# Substitutions in a minibinder against a head decoration protein

The target is a head decoration protein from Gammaproteobacteria.

Target sequence: MIVATEERSFRDVVIYRDDPVFSHKTRVFTTLAIDTVPGTLLASDGTAYESGNDLLIALDSHKAGSNVPVIVVDRGCVLNRAGLIGTDATAVTNAIAQIEASGLNRVSE

Starting minibinder sequence: SEYIYDELYNEFVEQQRSKFSDEEYENFTQTLFRALEFFLEDVDDEDSEEFIEELRIYMQRVVDELQ

Structure prediction before any mutation:
């Protein structure tokens, strides 16, 4: 079986977007401490998200490094629960709660 | 269509040229191109005045983040 490792799409994470002007944005991480793929949960400092309200969700793939321009979810999206990638299940559960609490996006089953 | 988008893109990046060094400009155009692939994913009407205005807003947001 062939797995397309470089063609994981933002569609694996974003099921629906209301308005492409606001659904995602480019965010430059001065330090990106981990590699990203679509769905990677990040804190604003470029480390892996654990909990709390400092949550960004990557939509493209990058290697860890300096001054990395990552595309992240902004607002008006319905996100695929299965597409969220955290350190562990607790981080994902925390992220879903934060996403829904913000009211900017929501998570589909 | 992609052709109208190409005209708007080329005009926009030319307008930004003086804001960037050569290396910064290359990084900007690559970053913008990537961001626009996401913006355009599901767009049906690339000729509308509404789309053109939205495209300009989106491109400006990318420049603002990189400045």
């Amino acid at each position: 079986m062939i797995v397309a490792t470089e063609e994981r799409s933002f569609r694996d994470v974003v099921i629906y977007r209301d308005d492409p002007v606001f659904s995602h944005k480019t965010r430059v991480f001065t330090t990106l401490a981990i590699d990203t793929v679509p769905g990677t949960l990040l804190a604003s400092d470029g480390t892996a998200y654990e909990s709390g309200n400092d949550l960004l969700i990557a939509l493209d793939s990058h290697k860890a490094g300096s001054n990395v321009p990552v595309i992240v979810v902004d607002r008006g999206c319905v996100l695929n629960r299965a597409g969220l990638i955290g350190t562990d299940a607790t981080a994902v559960t925390n992220a879903i709660a934060q996403i829904e609490a913000s009211g900017l996006n929501r998570v589909s089953e | 269509s992609e052709y109208i988008y190409d005209e708007l893109y080329n005009e926009f990046v030319e307008q930004q040229r003086s804001k960037f060094s050569d290396e910064e400009y290359e990084n900007f155009t690559q970053t913008l191109f990537r961001a626009l692939e996401f913006f355009l994913e599901d767009v049906d009407d690339e000729d509308s005045e509404e789309f053109i205005e939205e495209l300009r807003i989106y491109m400006q947001r990318v420049v603002d983040e990189l400045q």

Every structure and binding outcome described here is a computational prediction, not a measurement.

## F38L, L40G and E54L

The mutant carrying F38L, L40G and E54L underperforms the starting design in silico. Leu38 keeps the phenylalanine's packing against target Phe10, His24, Leu59 and Ile71 but loses Asp60, and binder Asp42 loses its salt bridge to target Arg17. Leu54 removes a like charge near target Asp19, but any benefit may be outweighed by these losses or by Gly40 loosening helix 2.

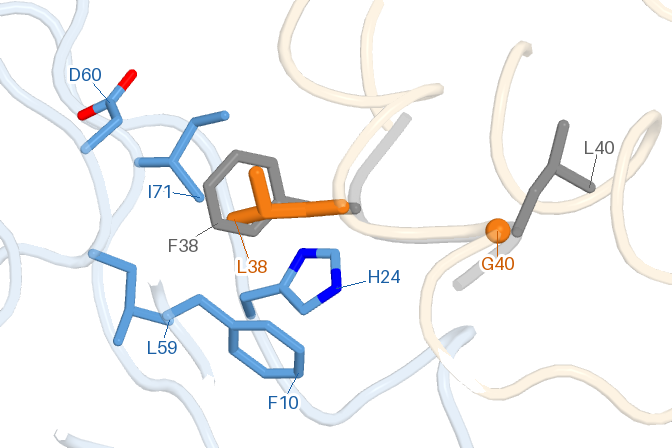
F38L and L40G, with old side chains gray, new ones orange, and target Phe10, His24, Leu59, Asp60 and Ile71 blue. Throughout, dashed lines are the polar contacts of just the one model drawn; the description keeps to bonds found in a majority of the models.

## N27Q, F38I and E65Q

With N27Q, F38I and E65Q, predicted affinity increases. Binder Asn27 has no steady contact, whereas the longer Gln27 hydrogen-bonds to the backbone of target Asn67 and rests on Pro69. Ile38 retains target Phe10, His24 and Ile71 but gives up Leu59 and Asp60. In helix 3, Gln65 shifts the glutamate's hydrogen bond from the backbone of target Val28 to that of Thr26. Their contributions cannot be separated, and all three enter the parent sequence, on which later mutants build.

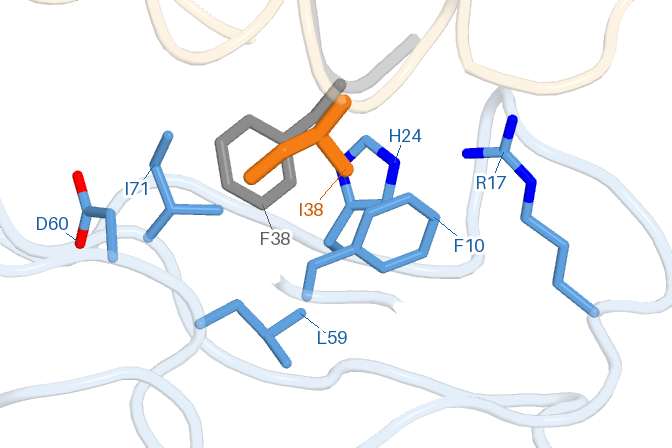
F38I amid target Phe10, Arg17, His24, Leu59, Asp60 and Ile71.

## R34A, A35H and V62Q

Predicted affinity decreases sharply with R34A, A35H and V62Q, and no reliable complex emerges. Ala34 cannot make the arginine's salt bridge to target Asp60. Binder Ala35 lies just beside target His24 and Ile71, so histidine may not fit there; Val62 only grazes target Thr26.

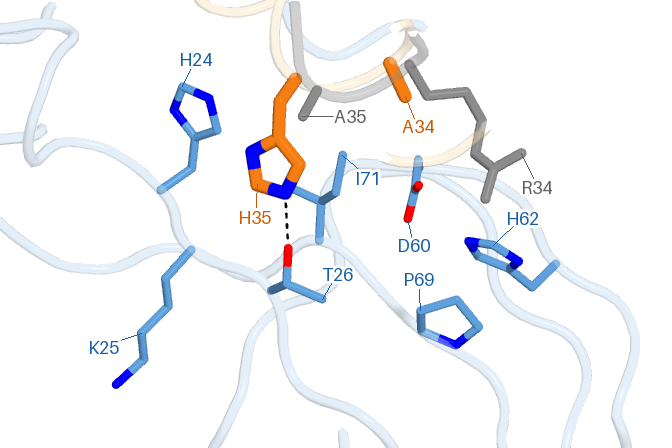
A35H and R34A, with target residues including His24, Asp60 and Ile71.

## F39N, I57S and R61D

Together, F39N, I57S and R61D greatly underperform the parent sequence in silico, leaving the binder's placement uncertain. In the parent, Phe39 covers target Pro20 and Val21, Ile57 brushes that valine, and Arg61 pairs with target Asp74. The substitutions plausibly strip away nonpolar cover and turn an attraction into a repulsion.

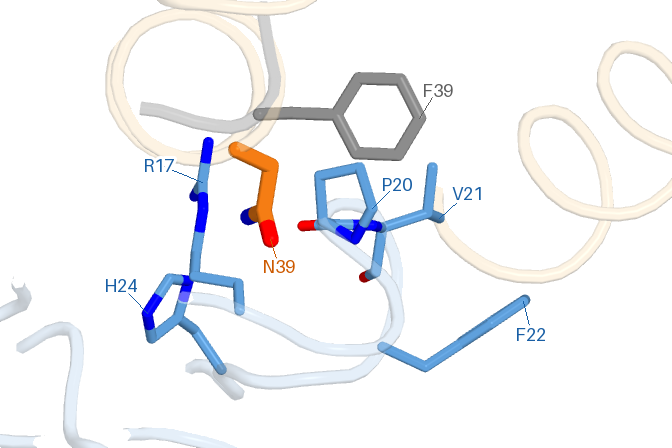
F39N near target Arg17, Pro20, Val21, Phe22 and His24.

## L40F, E54M and L66K

A large decrease in predicted affinity follows L40F, E54M and L66K. Met54 removes the like charge near target Asp19 and adds packing against Pro20, while binder positions 40 and 66 remain marginal to the interface. These contacts do not explain the loss.

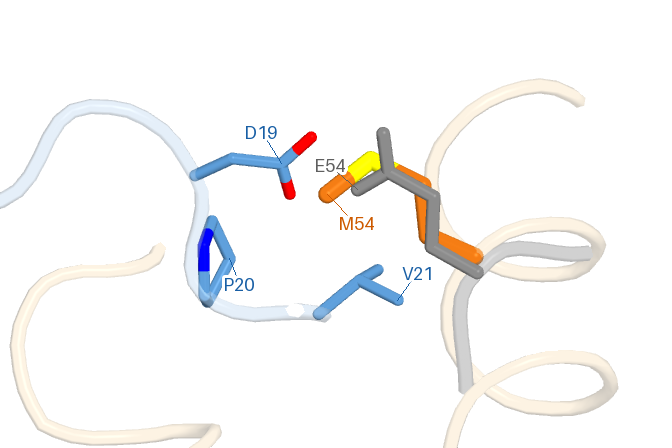
E54M beside target Asp19, Pro20 and Val21.

## L66F

On its own, L66F underperforms in silico. Binder Leu66 skims target Thr26, Val28 and Pro69, whereas phenylalanine settles against that proline. The added contact brings no net gain, perhaps because a rigid ring fits this end of helix 3 poorly.

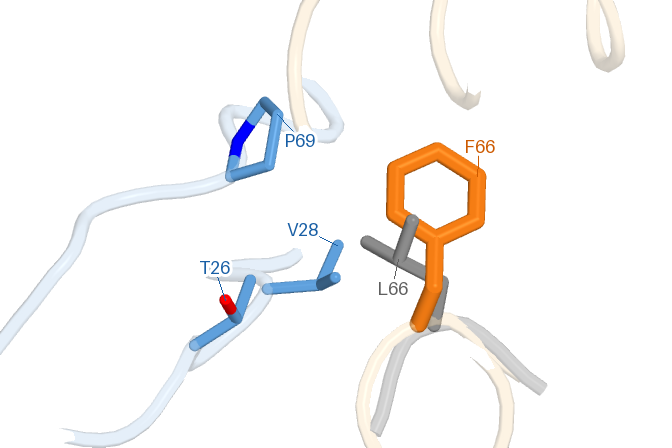
L66F alongside target Thr26, Val28 and Pro69.

## I38N, E41Y and R61M

The I38N, E41Y and R61M mutant underperforms by a wide margin in silico and cannot be placed with confidence. Polar Asn38 probably suits target Phe10 and Ile71 less well than isoleucine does, and Met61 cannot form a salt bridge with target Asp74. Tyr41 also replaces an acid that lies against target Phe10 and Arg11.

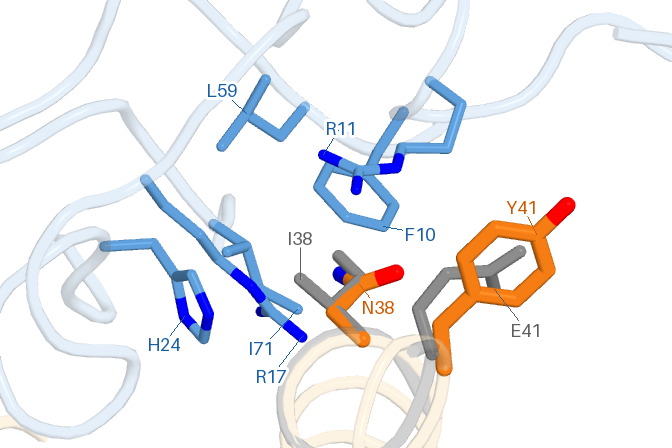
I38N and E41Y laid onto the parent's pose, with target residues including Phe10, Arg11, His24 and Ile71.

## Q65R

Predicted affinity decreases with Q65R. Arg65 still touches target Thr26 but loses the glutamine's hydrogen bond to its backbone and brings positive charge close to target Lys25. Binder Gln27 also slips off target Pro69. A neutral amide appears better suited to this spot.

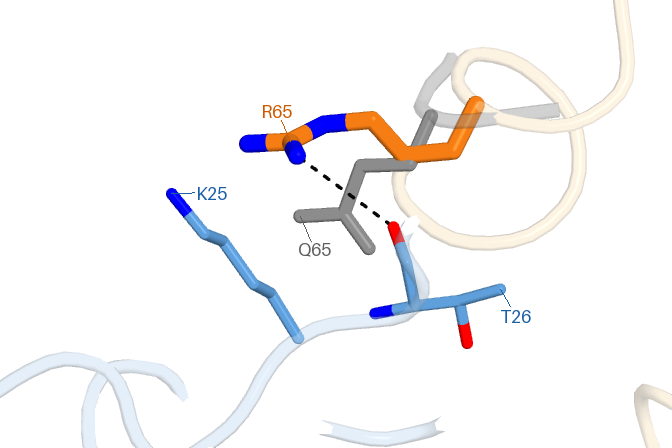
Q65R next to target Lys25 and Thr26.

## F39Y, L40D and Q65N

Combining F39Y, L40D and Q65N decreases predicted affinity steeply, and the bound arrangement is unresolved. Tyr39 adds a hydroxyl near nonpolar target Pro20 and Val21, and Asn65 may be too short to reach the backbone of target Thr26. Asp40, replacing a leucine that hardly meets the target, could weaken helix 2.

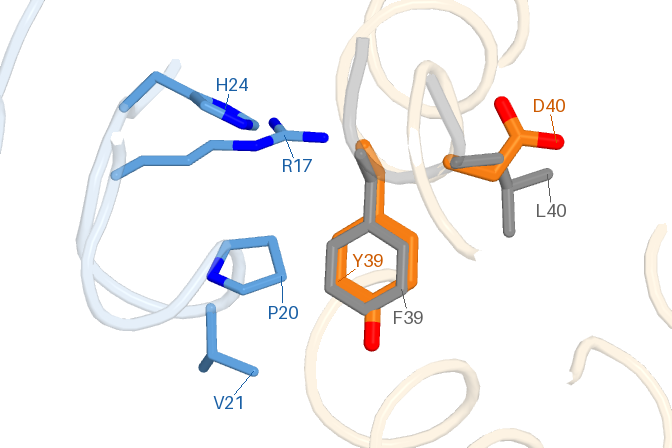
F39Y and L40D with target Arg17, Pro20, Val21 and His24.

## Y58T

The Y58T mutant far outperforms the parent sequence in silico and takes its place. Tyr58, in helix 3, packs against target Val21 and His24 and hydrogen-bonds to the histidine; threonine scarcely reaches either.

The gains appear on helix 2. The backbone of binder Ala35 now hydrogen-bonds to target His24, binder Arg34 presses against target Asp60, and binder Thr31 moves from target Pro69 to Thr26. A reasonable inference is that the bulky tyrosine, despite its own contacts, keeps the neighboring helix from seating closely.

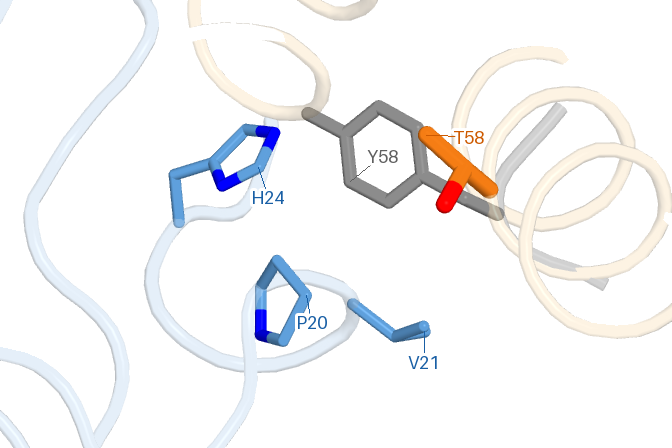
Y58T near target Pro20, Val21 and His24.

## F39W, D42Y and L66R

Against the new parent sequence, F39W, D42Y and L66R underperform heavily in silico, yielding no trustworthy complex. Tyr42 cannot reproduce the loop aspartate's salt bridges to target Arg11 and Arg17, and Trp39 may crowd target Pro20 and Val21. Arg66 adds charge where leucine makes only glancing contact.

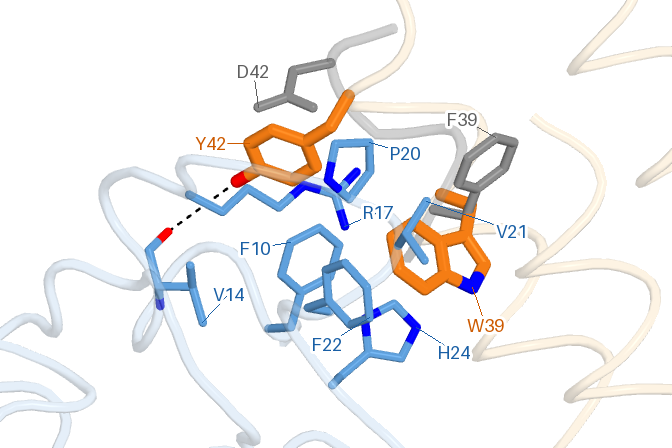
F39W and D42Y, with target residues including Phe10, Arg17, Pro20 and Val21.

## R34K, A35S and T58V

Predicted affinity is essentially unchanged by R34K, A35S and T58V, so they are not adopted. Lys34 preserves the salt bridge to target Asp60, Ser35 adds a hydrogen bond to target His24, and Val58 leans on target Val21. Each roughly conserves size or charge, which may explain the tolerance.

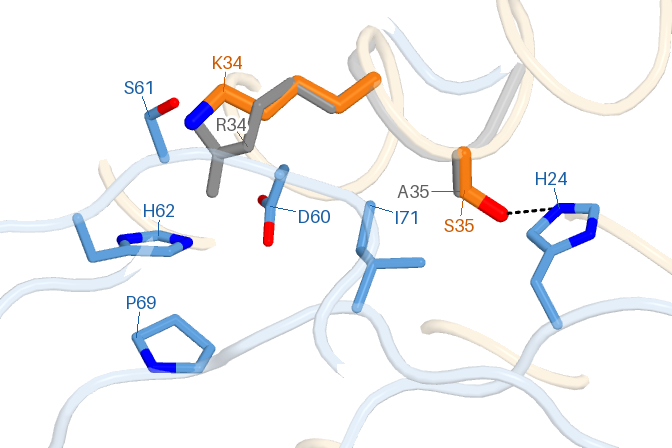
R34K and A35S, with target residues including His24 and Asp60.

## L32A, T58V and L66M

The L32A, T58V and L66M mutant roughly matches the parent sequence in silico and is not kept. Binder position 32 has no steady contact before or after. Val58 packs against target Val21, and Met66 against target Thr26 and Pro69, but firming up these faint contacts brings no evident advantage.

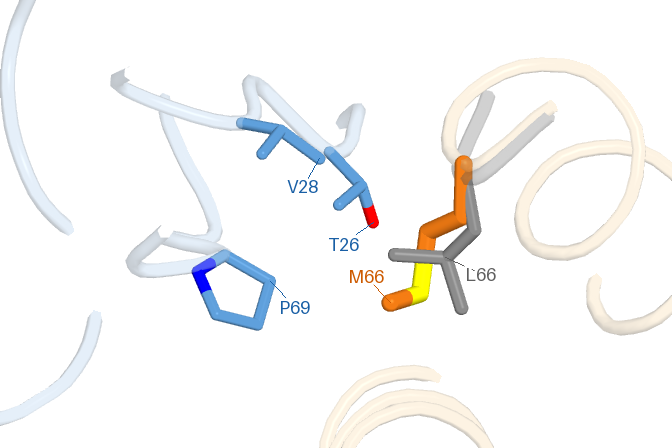
L66M beside target Thr26, Val28 and Pro69.

## R34V, D42W and R61Y

With R34V, D42W and R61Y, predicted affinity decreases greatly. Each new side chain finds packing partners on the target: Val34 meets Asp60 and Ile71, Trp42 meets Phe10, Val14 and Arg17, and Tyr61 meets Phe22 and Lys25. However, the salt bridges to target Asp60, Arg11, Arg17 and Asp74 disappear, suggesting that packing cannot replace this set of charge pairs.

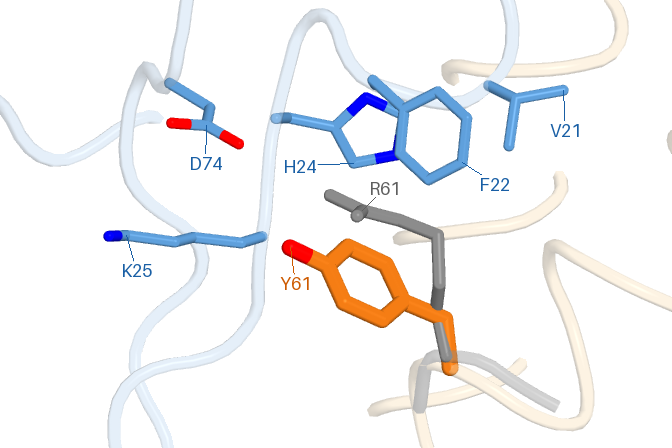
R61Y among target Val21, Phe22, His24, Lys25 and Asp74.

## A35S, T58V and L66M

A35S, T58V and L66M leave predicted affinity about level, and the parent sequence stands. Ser35 again adds a hydrogen bond to target His24, while Val58 and Met66 repeat their closer packing on target Val21, Thr26 and Pro69. These extra contacts seem dispensable.

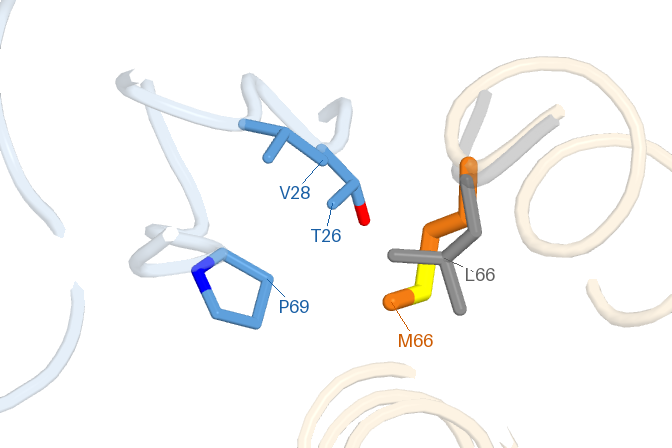
L66M with target Thr26, Val28 and Pro69.

## D47E

D47E makes no appreciable difference in silico and is not carried forward. Neither acid at this binder loop position steadily contacts the target, and the charge is conserved.

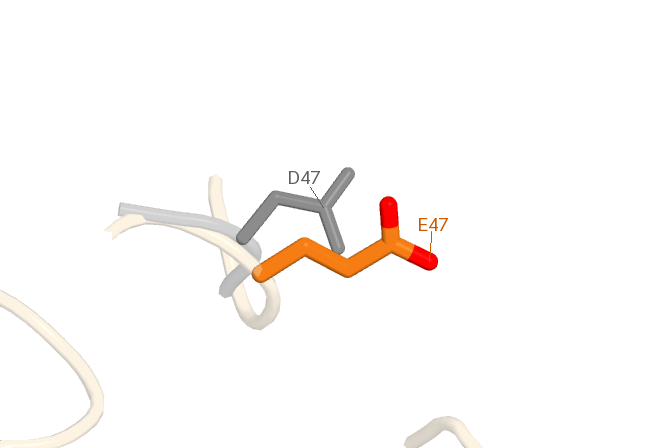
D47E, with no target residue close enough to draw.

## R34K, A35S and L55A

The mutant with R34K, A35S and L55A performs on a par with the parent sequence in silico and does not replace it. Lys34 maintains the pairing with target Asp60, and Ser35 adds its bond to target His24. Binder position 55 lacks steady contact as either leucine or alanine.

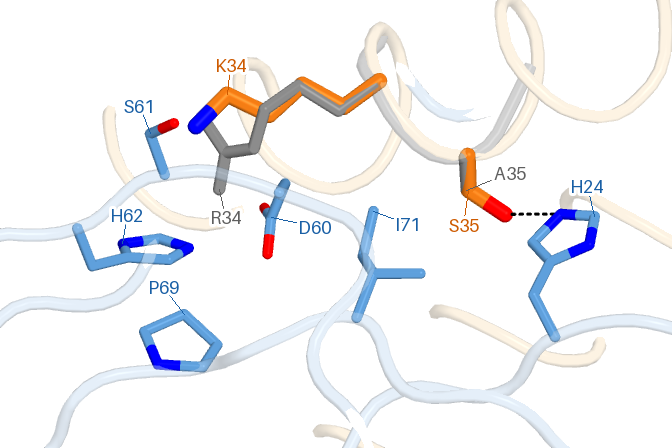
R34K and A35S near target residues including His24, Asp60 and Ile71.

## The final design and the target's preferences

The best design carries N27Q, F38I, Y58T and E65Q, and far outperforms the starting design in silico, with a confidently modelled interface.

Final sequence: SEYIYDELYNEFVEQQRSKFSDEEYEQFTQTLFRALEIFLEDVDDEDSEEFIEELRITMQRVVDQLQ

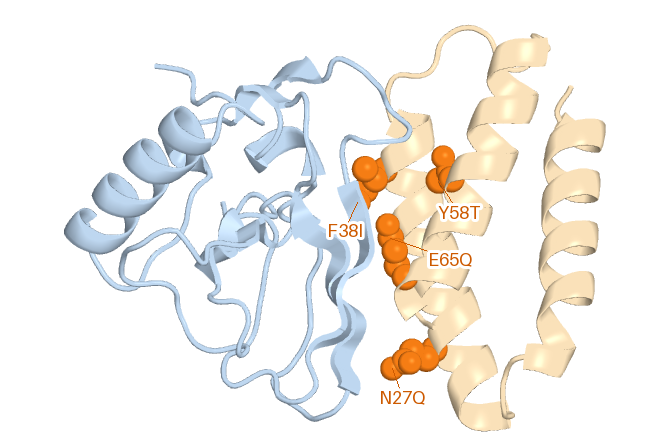
The final complex, with the target pale blue, the binder pale orange and the substituted side chains as orange spheres.

The predictions favor a nonpolar center on helix 2, with binder Ile38 against target Phe10, His24 and Ile71, and binder Phe39 over target Pro20 and Val21. Around it they favor complementary charges: arginine or lysine at 34 for target Asp60, aspartate at 42 for target Arg11 and Arg17, and arginine at 61 for target Asp74. Glutamines at 27 and 65 supply hydrogen bonds to the target's backbone. Most of these preferences are inferred from combined substitutions.

The clearest single gain comes from a compact side chain at binder position 58, where threonine replaces tyrosine and valine also appears acceptable. The predictions disfavor arginine at 65 and phenylalanine at 66, along with combinations that make the center polar or trade the surrounding salt bridges for packing.